Designing a minibinder against a DUF6933 domain-containing protein

The target is a DUF6933 domain-containing protein from Lactobacillales.

Target sequence: MNLIPTKKALPLFSAIPKSQKESPNLERSFYSWHANYFTFNRKKILVLVNDKSFSPIVLADINAKNKKDLNHMIKAGIEEVFSYSNMPPVQIKKYFLKAGRLEISSNYNRSIISINNSMIQHCQFFTEEIDFQTNLQPTIMKFLANTPYRSQTPEYFISTEIVAIELKKLI

Starting binder sequence: MELKVTYEINGETKEKTIEIPDDAKTIKAKTPPGEVDITKPVKFTAKPGIAADPIMIDIDGEKIYFNALNAKAELL

Structure prediction before any mutation:
């Protein structure tokens, strides 16, 4: 599974190994996540976006003390956000088996970066909903997962519908 | 009373109904442009972009969030 943090977000990913692969597989966009953060009340709010489905993961208060646990937090975020598509939990398990271990890559996609920035702007509209007692933010994630997004075509898509299609393909 | 929101996604008209209790003391609506007066017909215009704008309705501290593109709201 490829994690693609911005240059400013990269220090938060220090516990995750760098990819040794030179060539990105663009057909694996469902197994790739772009990441950026914004700051609210001096705390970093990490936002990850799936390159294929635009599924959001929102993690509040990522810092030098807890970034060692980021692998577990991202996996929990994927389980949460993919659950919104109402697919059998076994399909999420198949996703993790095909995704493999989390690795840092530099396969930046400008369209996904733009969607991530739009999600960050929306998170800043909902700052009153951020629960700093937990890292994972299901309330904001449910909202973003049901937000219509468009990328390169004029049509708008809802990420939960794309996830359902992609998870159905898994054998 | 009810707030009826109609909006369009990909040429399809959709509706969302939000119940407002008759005993509600405070009712607020917000979009990124600012607060809106829901006692009048309201149009939430999202510019064509990457995402539909968020709408928040606050009824006595109970917040309801949704997204709408080219939305109109009418208090029933």

Every structure and outcome described here is a computed prediction, and no affinity has been measured.

Step 1. K40E and N67A alter loops of the binder, and Y65L alters a strand. The starting design has no reliably predicted position on the target, so the old residues have no contacts to describe. The modelled interface improves, and this variant becomes the parent sequence. L65 lies against target F126, E129 and F143, A67 meets target F143 and T147, and E40 makes no lasting contact. Compact nonpolar side chains plausibly suit this aromatic patch, although this step cannot separate the three substitutions.

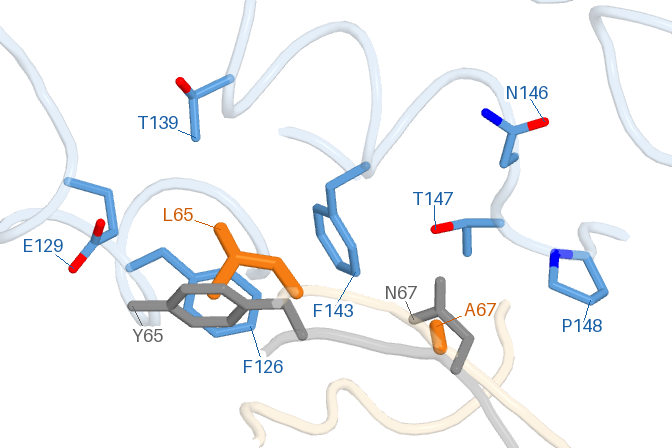
Y65L and N67A near target F126, E129, F143 and T147, with old side chains in gray, new ones in orange and target residues in blue. These views use one predicted model apiece and draw its polar contacts as dashes; the discussion ignores those that don't recur across predictions.

Step 2. N10K replaces a binder loop residue that rests against target E155 and Y156 and hydrogen-bonds to the Y156 backbone. The modelled interface deteriorates, and the binder can no longer be placed with confidence. Lysine might seem a good partner for E155, but its long, flexible chain probably cannot reproduce the hydrogen bond of the short asparagine amide. N10 stays.

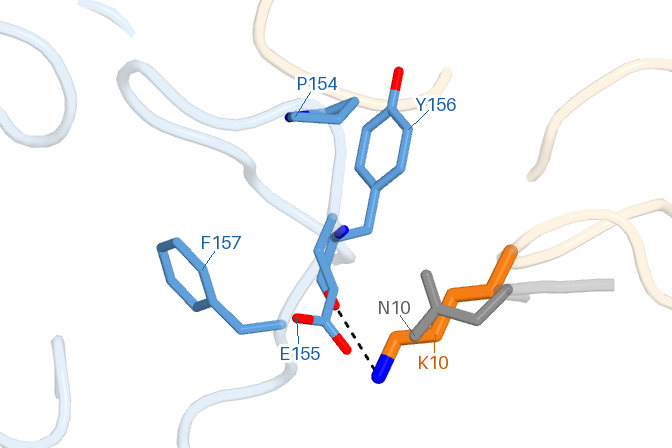
N10K beside target P154, E155, Y156 and F157.

Step 3. A67N restores the starting residue where the binder's alanine touches target F143 and T147. With this reversal the modelled interface deteriorates, and the binding position becomes uncertain again. This isolates A67 as an important part of step 1, and it is retained. The likely explanation is that a methyl group fits against the aromatic ring better than a larger, polar amide.

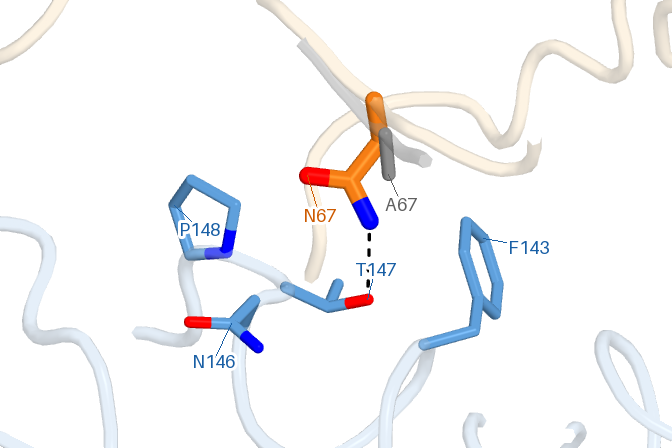
A67N near target F143, N146, T147 and P148.

Step 4. L69I changes the branching of a binder loop side chain that leans on target Y156. The modelled interface is essentially unchanged. Isoleucine reaches the same tyrosine, suggesting that this contact tolerates different hydrophobic shapes. The parent sequence keeps L69.

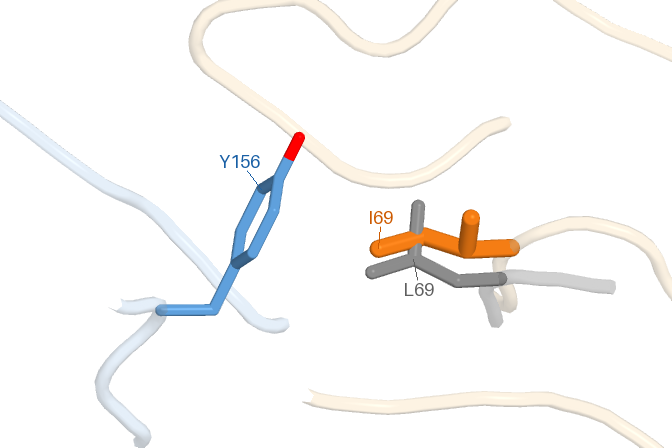
L69I next to target Y156.

Step 5. T26S, F66L and L69F are made together. Binder T26 is a loop residue with no regular target contact, F66 grazes target F143 from a strand, and L69 touches target Y156. The modelled interface holds level, and none of the three is adopted. Each new residue has the same contacts as the old one, so the effects may all be small or may cancel.

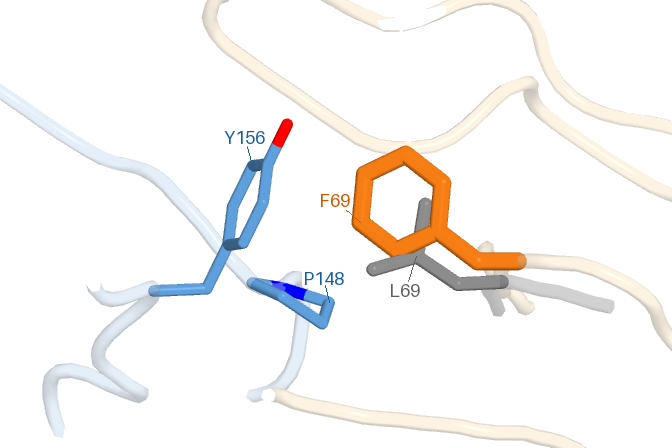
L69F with target P148 and Y156.

Step 6. The substitutions are A51S, M56L and L65Q. In the parent sequence, loop residue A51 sits against target Y149, while on the strands M56 meets target F126 and L65 meets target F126, E129 and F143. The modelled interface deteriorates sharply, leaving no dependable placement, and the variant is dropped. Two nonpolar contacts become polar and a flexible methionine becomes a branched leucine. Poorer packing against the target's aromatic rings is a reasonable explanation, but no single substitution can be blamed.

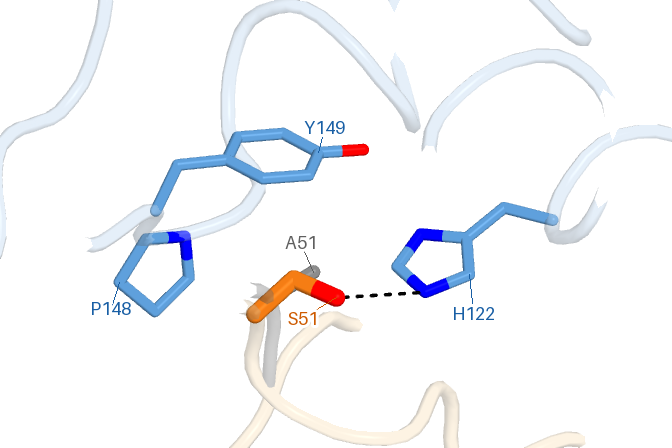
A51S near target H122, P148 and Y149.

Step 7. A52P falls in a binder loop. The alanine touches target P148, and its backbone hydrogen-bonds to target H122 and to the P148 backbone. The modelled interface improves, so P52 enters the parent sequence. Proline has no backbone NH to donate and loses the bond to P148, but it keeps the bond to H122 and lies against both T147 and P148. Binder I50 also gains contact with target S118. The ring probably steadies the loop in a favorable shape, and this, with the added packing, may outweigh the lost bond.

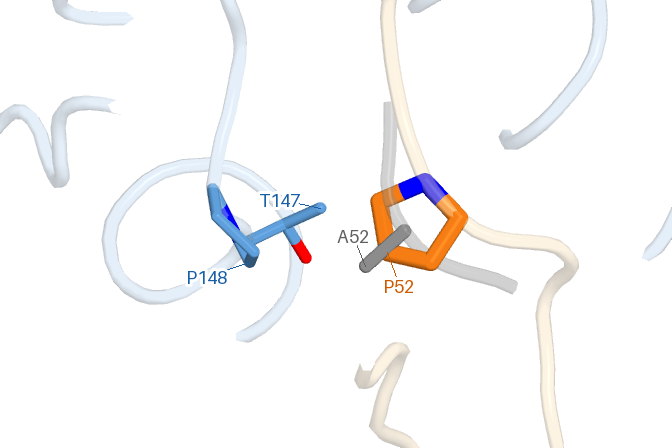
A52P beside target T147 and P148.

Step 8. I50D, P52A, I55V and F66I are combined. Binder I50 nestles against target helix residues S114, I115 and S118, and its backbone pairs with that of target R150. P52 contacts target H122, T147 and P148, while I55 and F66 only brush target F126 and F143, respectively. A large deterioration of the modelled interface follows, with no trustworthy pose, and the parent sequence stands. Alanine at 52 supported a pose earlier, so that reversal is unlikely to be the whole cause. A charged aspartate in the hydrophobic place of I50 is the leading suspect, though it is not tested alone.

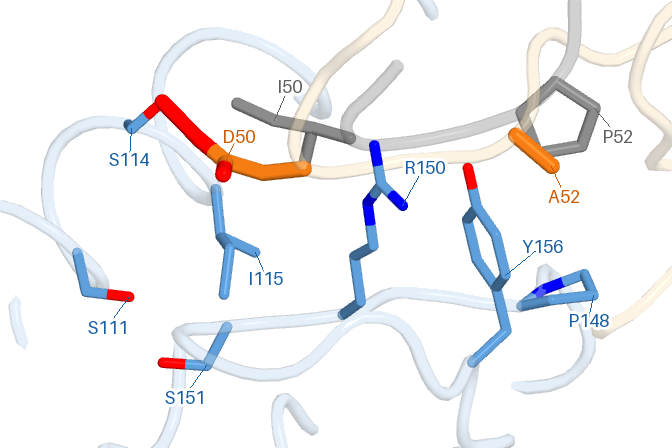
I50D and P52A among target S114, I115, P148, R150 and Y156.

Step 9. P54W replaces a binder loop proline seated against H122, F125 and F126 on a target helix. The modelled interface deteriorates greatly, and the prediction no longer settles on a binding position. Tryptophan can pair well with aromatic residues, but here it is probably too bulky, and removing proline may also loosen the loop. P54 is kept.

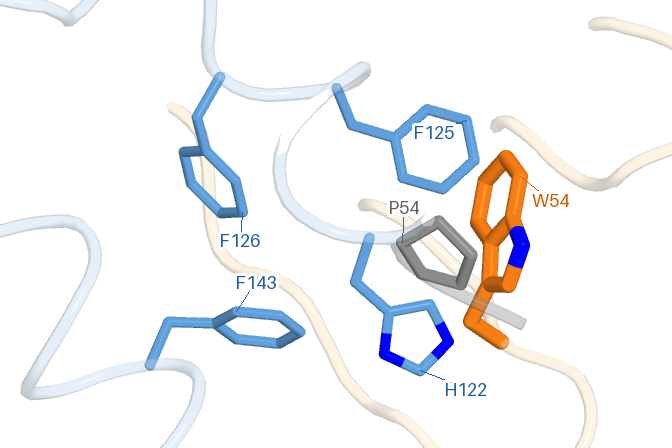
P54W with target H122, F125, F126 and F143.

Step 10. This step makes K30F, P32F, I50E and D53K. Binder K30, on a strand, and P32, in a loop, both touch target F125, and K30 forms a salt bridge with target E128. I50 contacts target S114, I115, S118 and R150, and D53 skims target H122. Here the modelled interface deteriorates severely, the placement becomes unreliable, and the set is discarded. As in step 8, an acidic residue at 50 may be costly, but the added bulk near F125 or the charge reversal at 53 could also contribute.

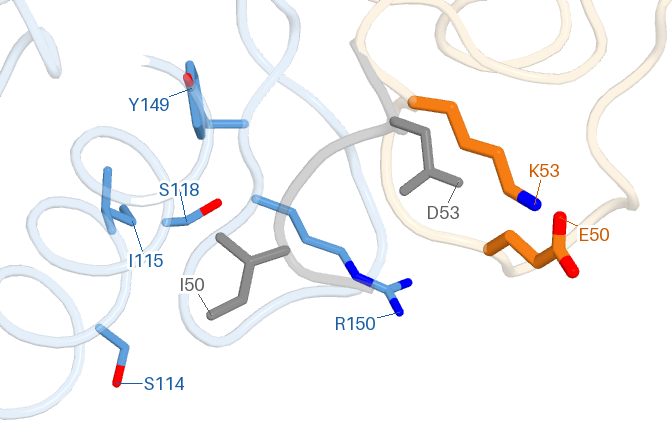
I50E and D53K, overlaid on the pose of the parent sequence, near target S114, I115, S118, Y149 and R150.

Step 11. L69F is now made alone, at the binder leucine that touches target Y156. The modelled interface improves, and F69 is carried forward. It meets the same tyrosine, perhaps more broadly with its aromatic ring. The salt bridge from binder K30 to target E128 disappears, so that pairing seems dispensable. L69F brought no net gain in step 5, where the accompanying substitutions or the absence of P52 may have hidden its benefit.

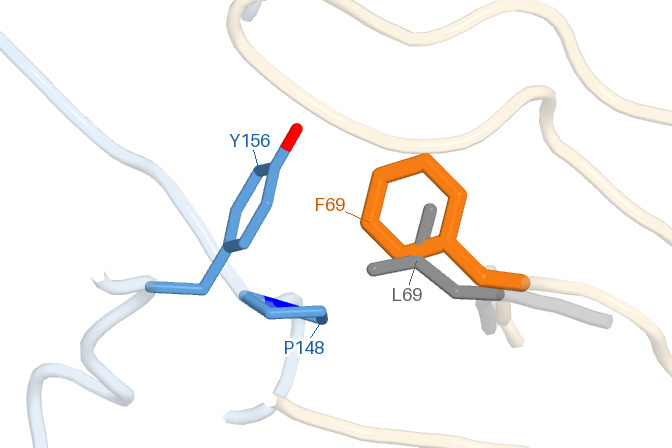
L69F alongside target P148 and Y156.

Step 12. A51V, P52Q and I55K alter one short stretch of the binder. A51 touches target Y149, P52 contacts target H122, T147 and P148, and I55 lightly meets target F126. The modelled interface deteriorates steeply and no convincing pose remains, so all three are set aside. Valine may crowd Y149, glutamine gives up the rigidity of proline, and lysine brings charge into a nonpolar position. Their separate effects are unknown.

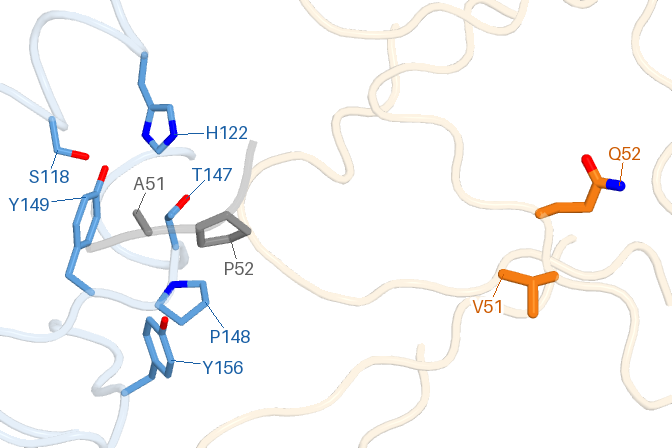
A51V and P52Q, overlaid on the pose of the parent sequence, near target H122, T147, P148 and Y149.

Step 13. L65V shortens the binder strand residue that spans target F126, E129 and F143. Conservative as the substitution is, the modelled interface deteriorates sharply. Valine still touches both phenylalanines but no longer reaches E129. Binder K63 also loses its packing against E129 and binder P52 leaves target T147, while binder P54 picks up F143. These shifts suggest that the binder settles differently around the smaller side chain, so the reach of leucine appears to matter as well as its hydrophobicity. L65 remains.

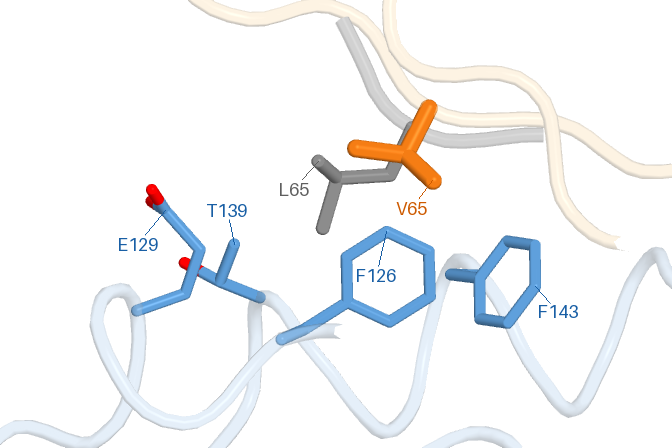
L65V with target F126, E129, T139 and F143.

Step 14. I20V, D37E, P48E and F66W are introduced together. Binder strand residues I20 and D37 have no persistent target contact, loop residue P48 grazes target R150 and Y156, and F66 grazes target F126 and F143. The modelled interface improves, and all four join the parent sequence. W66 touches the same phenylalanines only lightly, and V20, E37 and E48 make no consistent contact. The contacts do not explain the gain, and no one substitution can be credited.

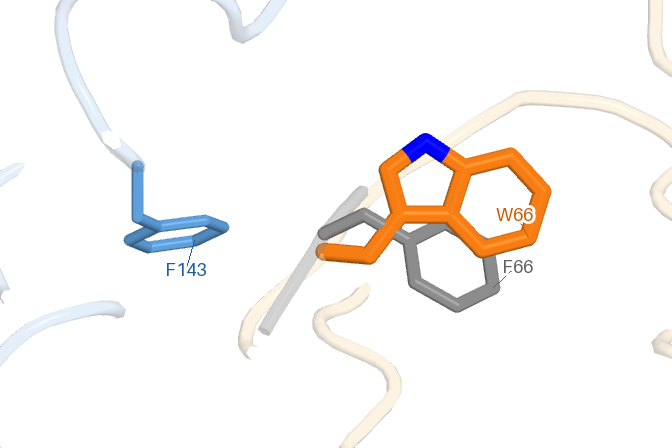
F66W near target F143.

Step 15. V5I enlarges a binder strand residue that has no sustained contact with the target. There is no appreciable change in the modelled interface. Isoleucine also stays clear of the target, which probably explains the neutral result. The parent sequence retains V5.

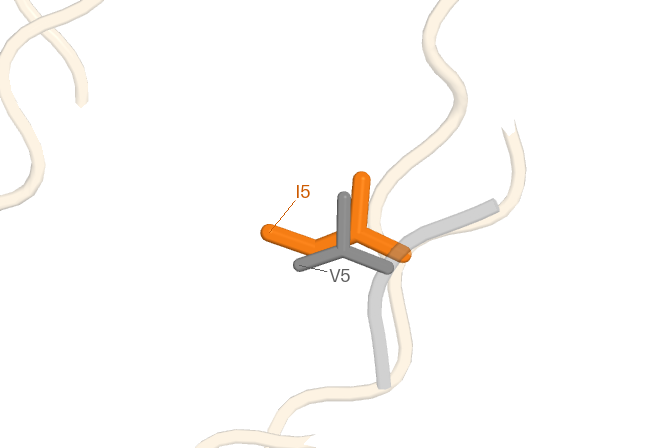
V5I, with no target residue close enough to be drawn.

Step 16. T31S, V36A and E62K all lie on binder strands. T31 just brushes target F125, while V36 and E62 make no regular target contact. The modelled interface deteriorates, and the variant is not kept. The contacts at these positions are unchanged and offer no explanation. Looser packing within the binder or the reversed charge could be responsible.

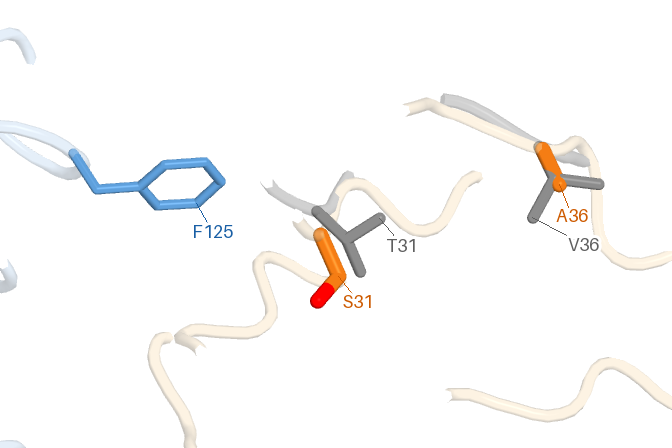
T31S and V36A, shown with target F125.

The best design is the one from step 14. It carries I20V, D37E, K40E, P48E, A52P, Y65L, F66W, N67A and L69F, and its modelled interface is confidently placed and greatly improved over the start.

Final binder sequence: MELKVTYEINGETKEKTIEVPDDAKTIKAKTPPGEVEITEPVKFTAKEGIAPDPIMIDIDGEKILWAAFNAKAELL

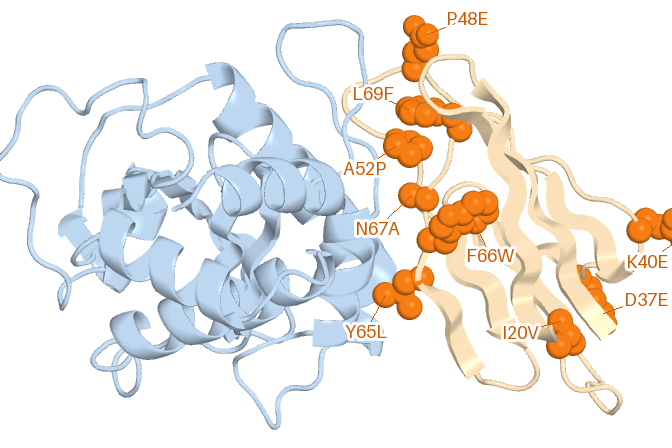
The whole final complex, with the target in pale blue, the binder in pale orange and side chains that differ from the start as orange spheres.

The predictions favor closely fitted nonpolar side chains against the target's helical face around H122, F125, F126 and F143. Single substitutions support a compact proline at binder position 54, the full reach of leucine at 65 and a small alanine at 67. Binder K30, P32 and M56 add packing on this face, and K63 forms a salt bridge with target E129.

Along the target loop from T147 to Y156, the predictions favor asparagine at binder position 10 for its hydrogen bond, proline at 52 and a hydrophobic residue at 69, with phenylalanine preferred in the later background. The backbones of binder G49 and I50 hydrogen-bond to this loop, A51 rests against target Y149, and the I50 side chain meets target S114, I115 and S118. Keeping 50 hydrophobic and 51 small looks prudent, though that evidence comes only from combined substitutions.

The models disfavor lysine at binder position 10, tryptophan at 54, valine at 65 and asparagine at 67. Less certainly, they argue against acidic residues at 50 and against making the nonpolar contacts at 51 and 65 polar.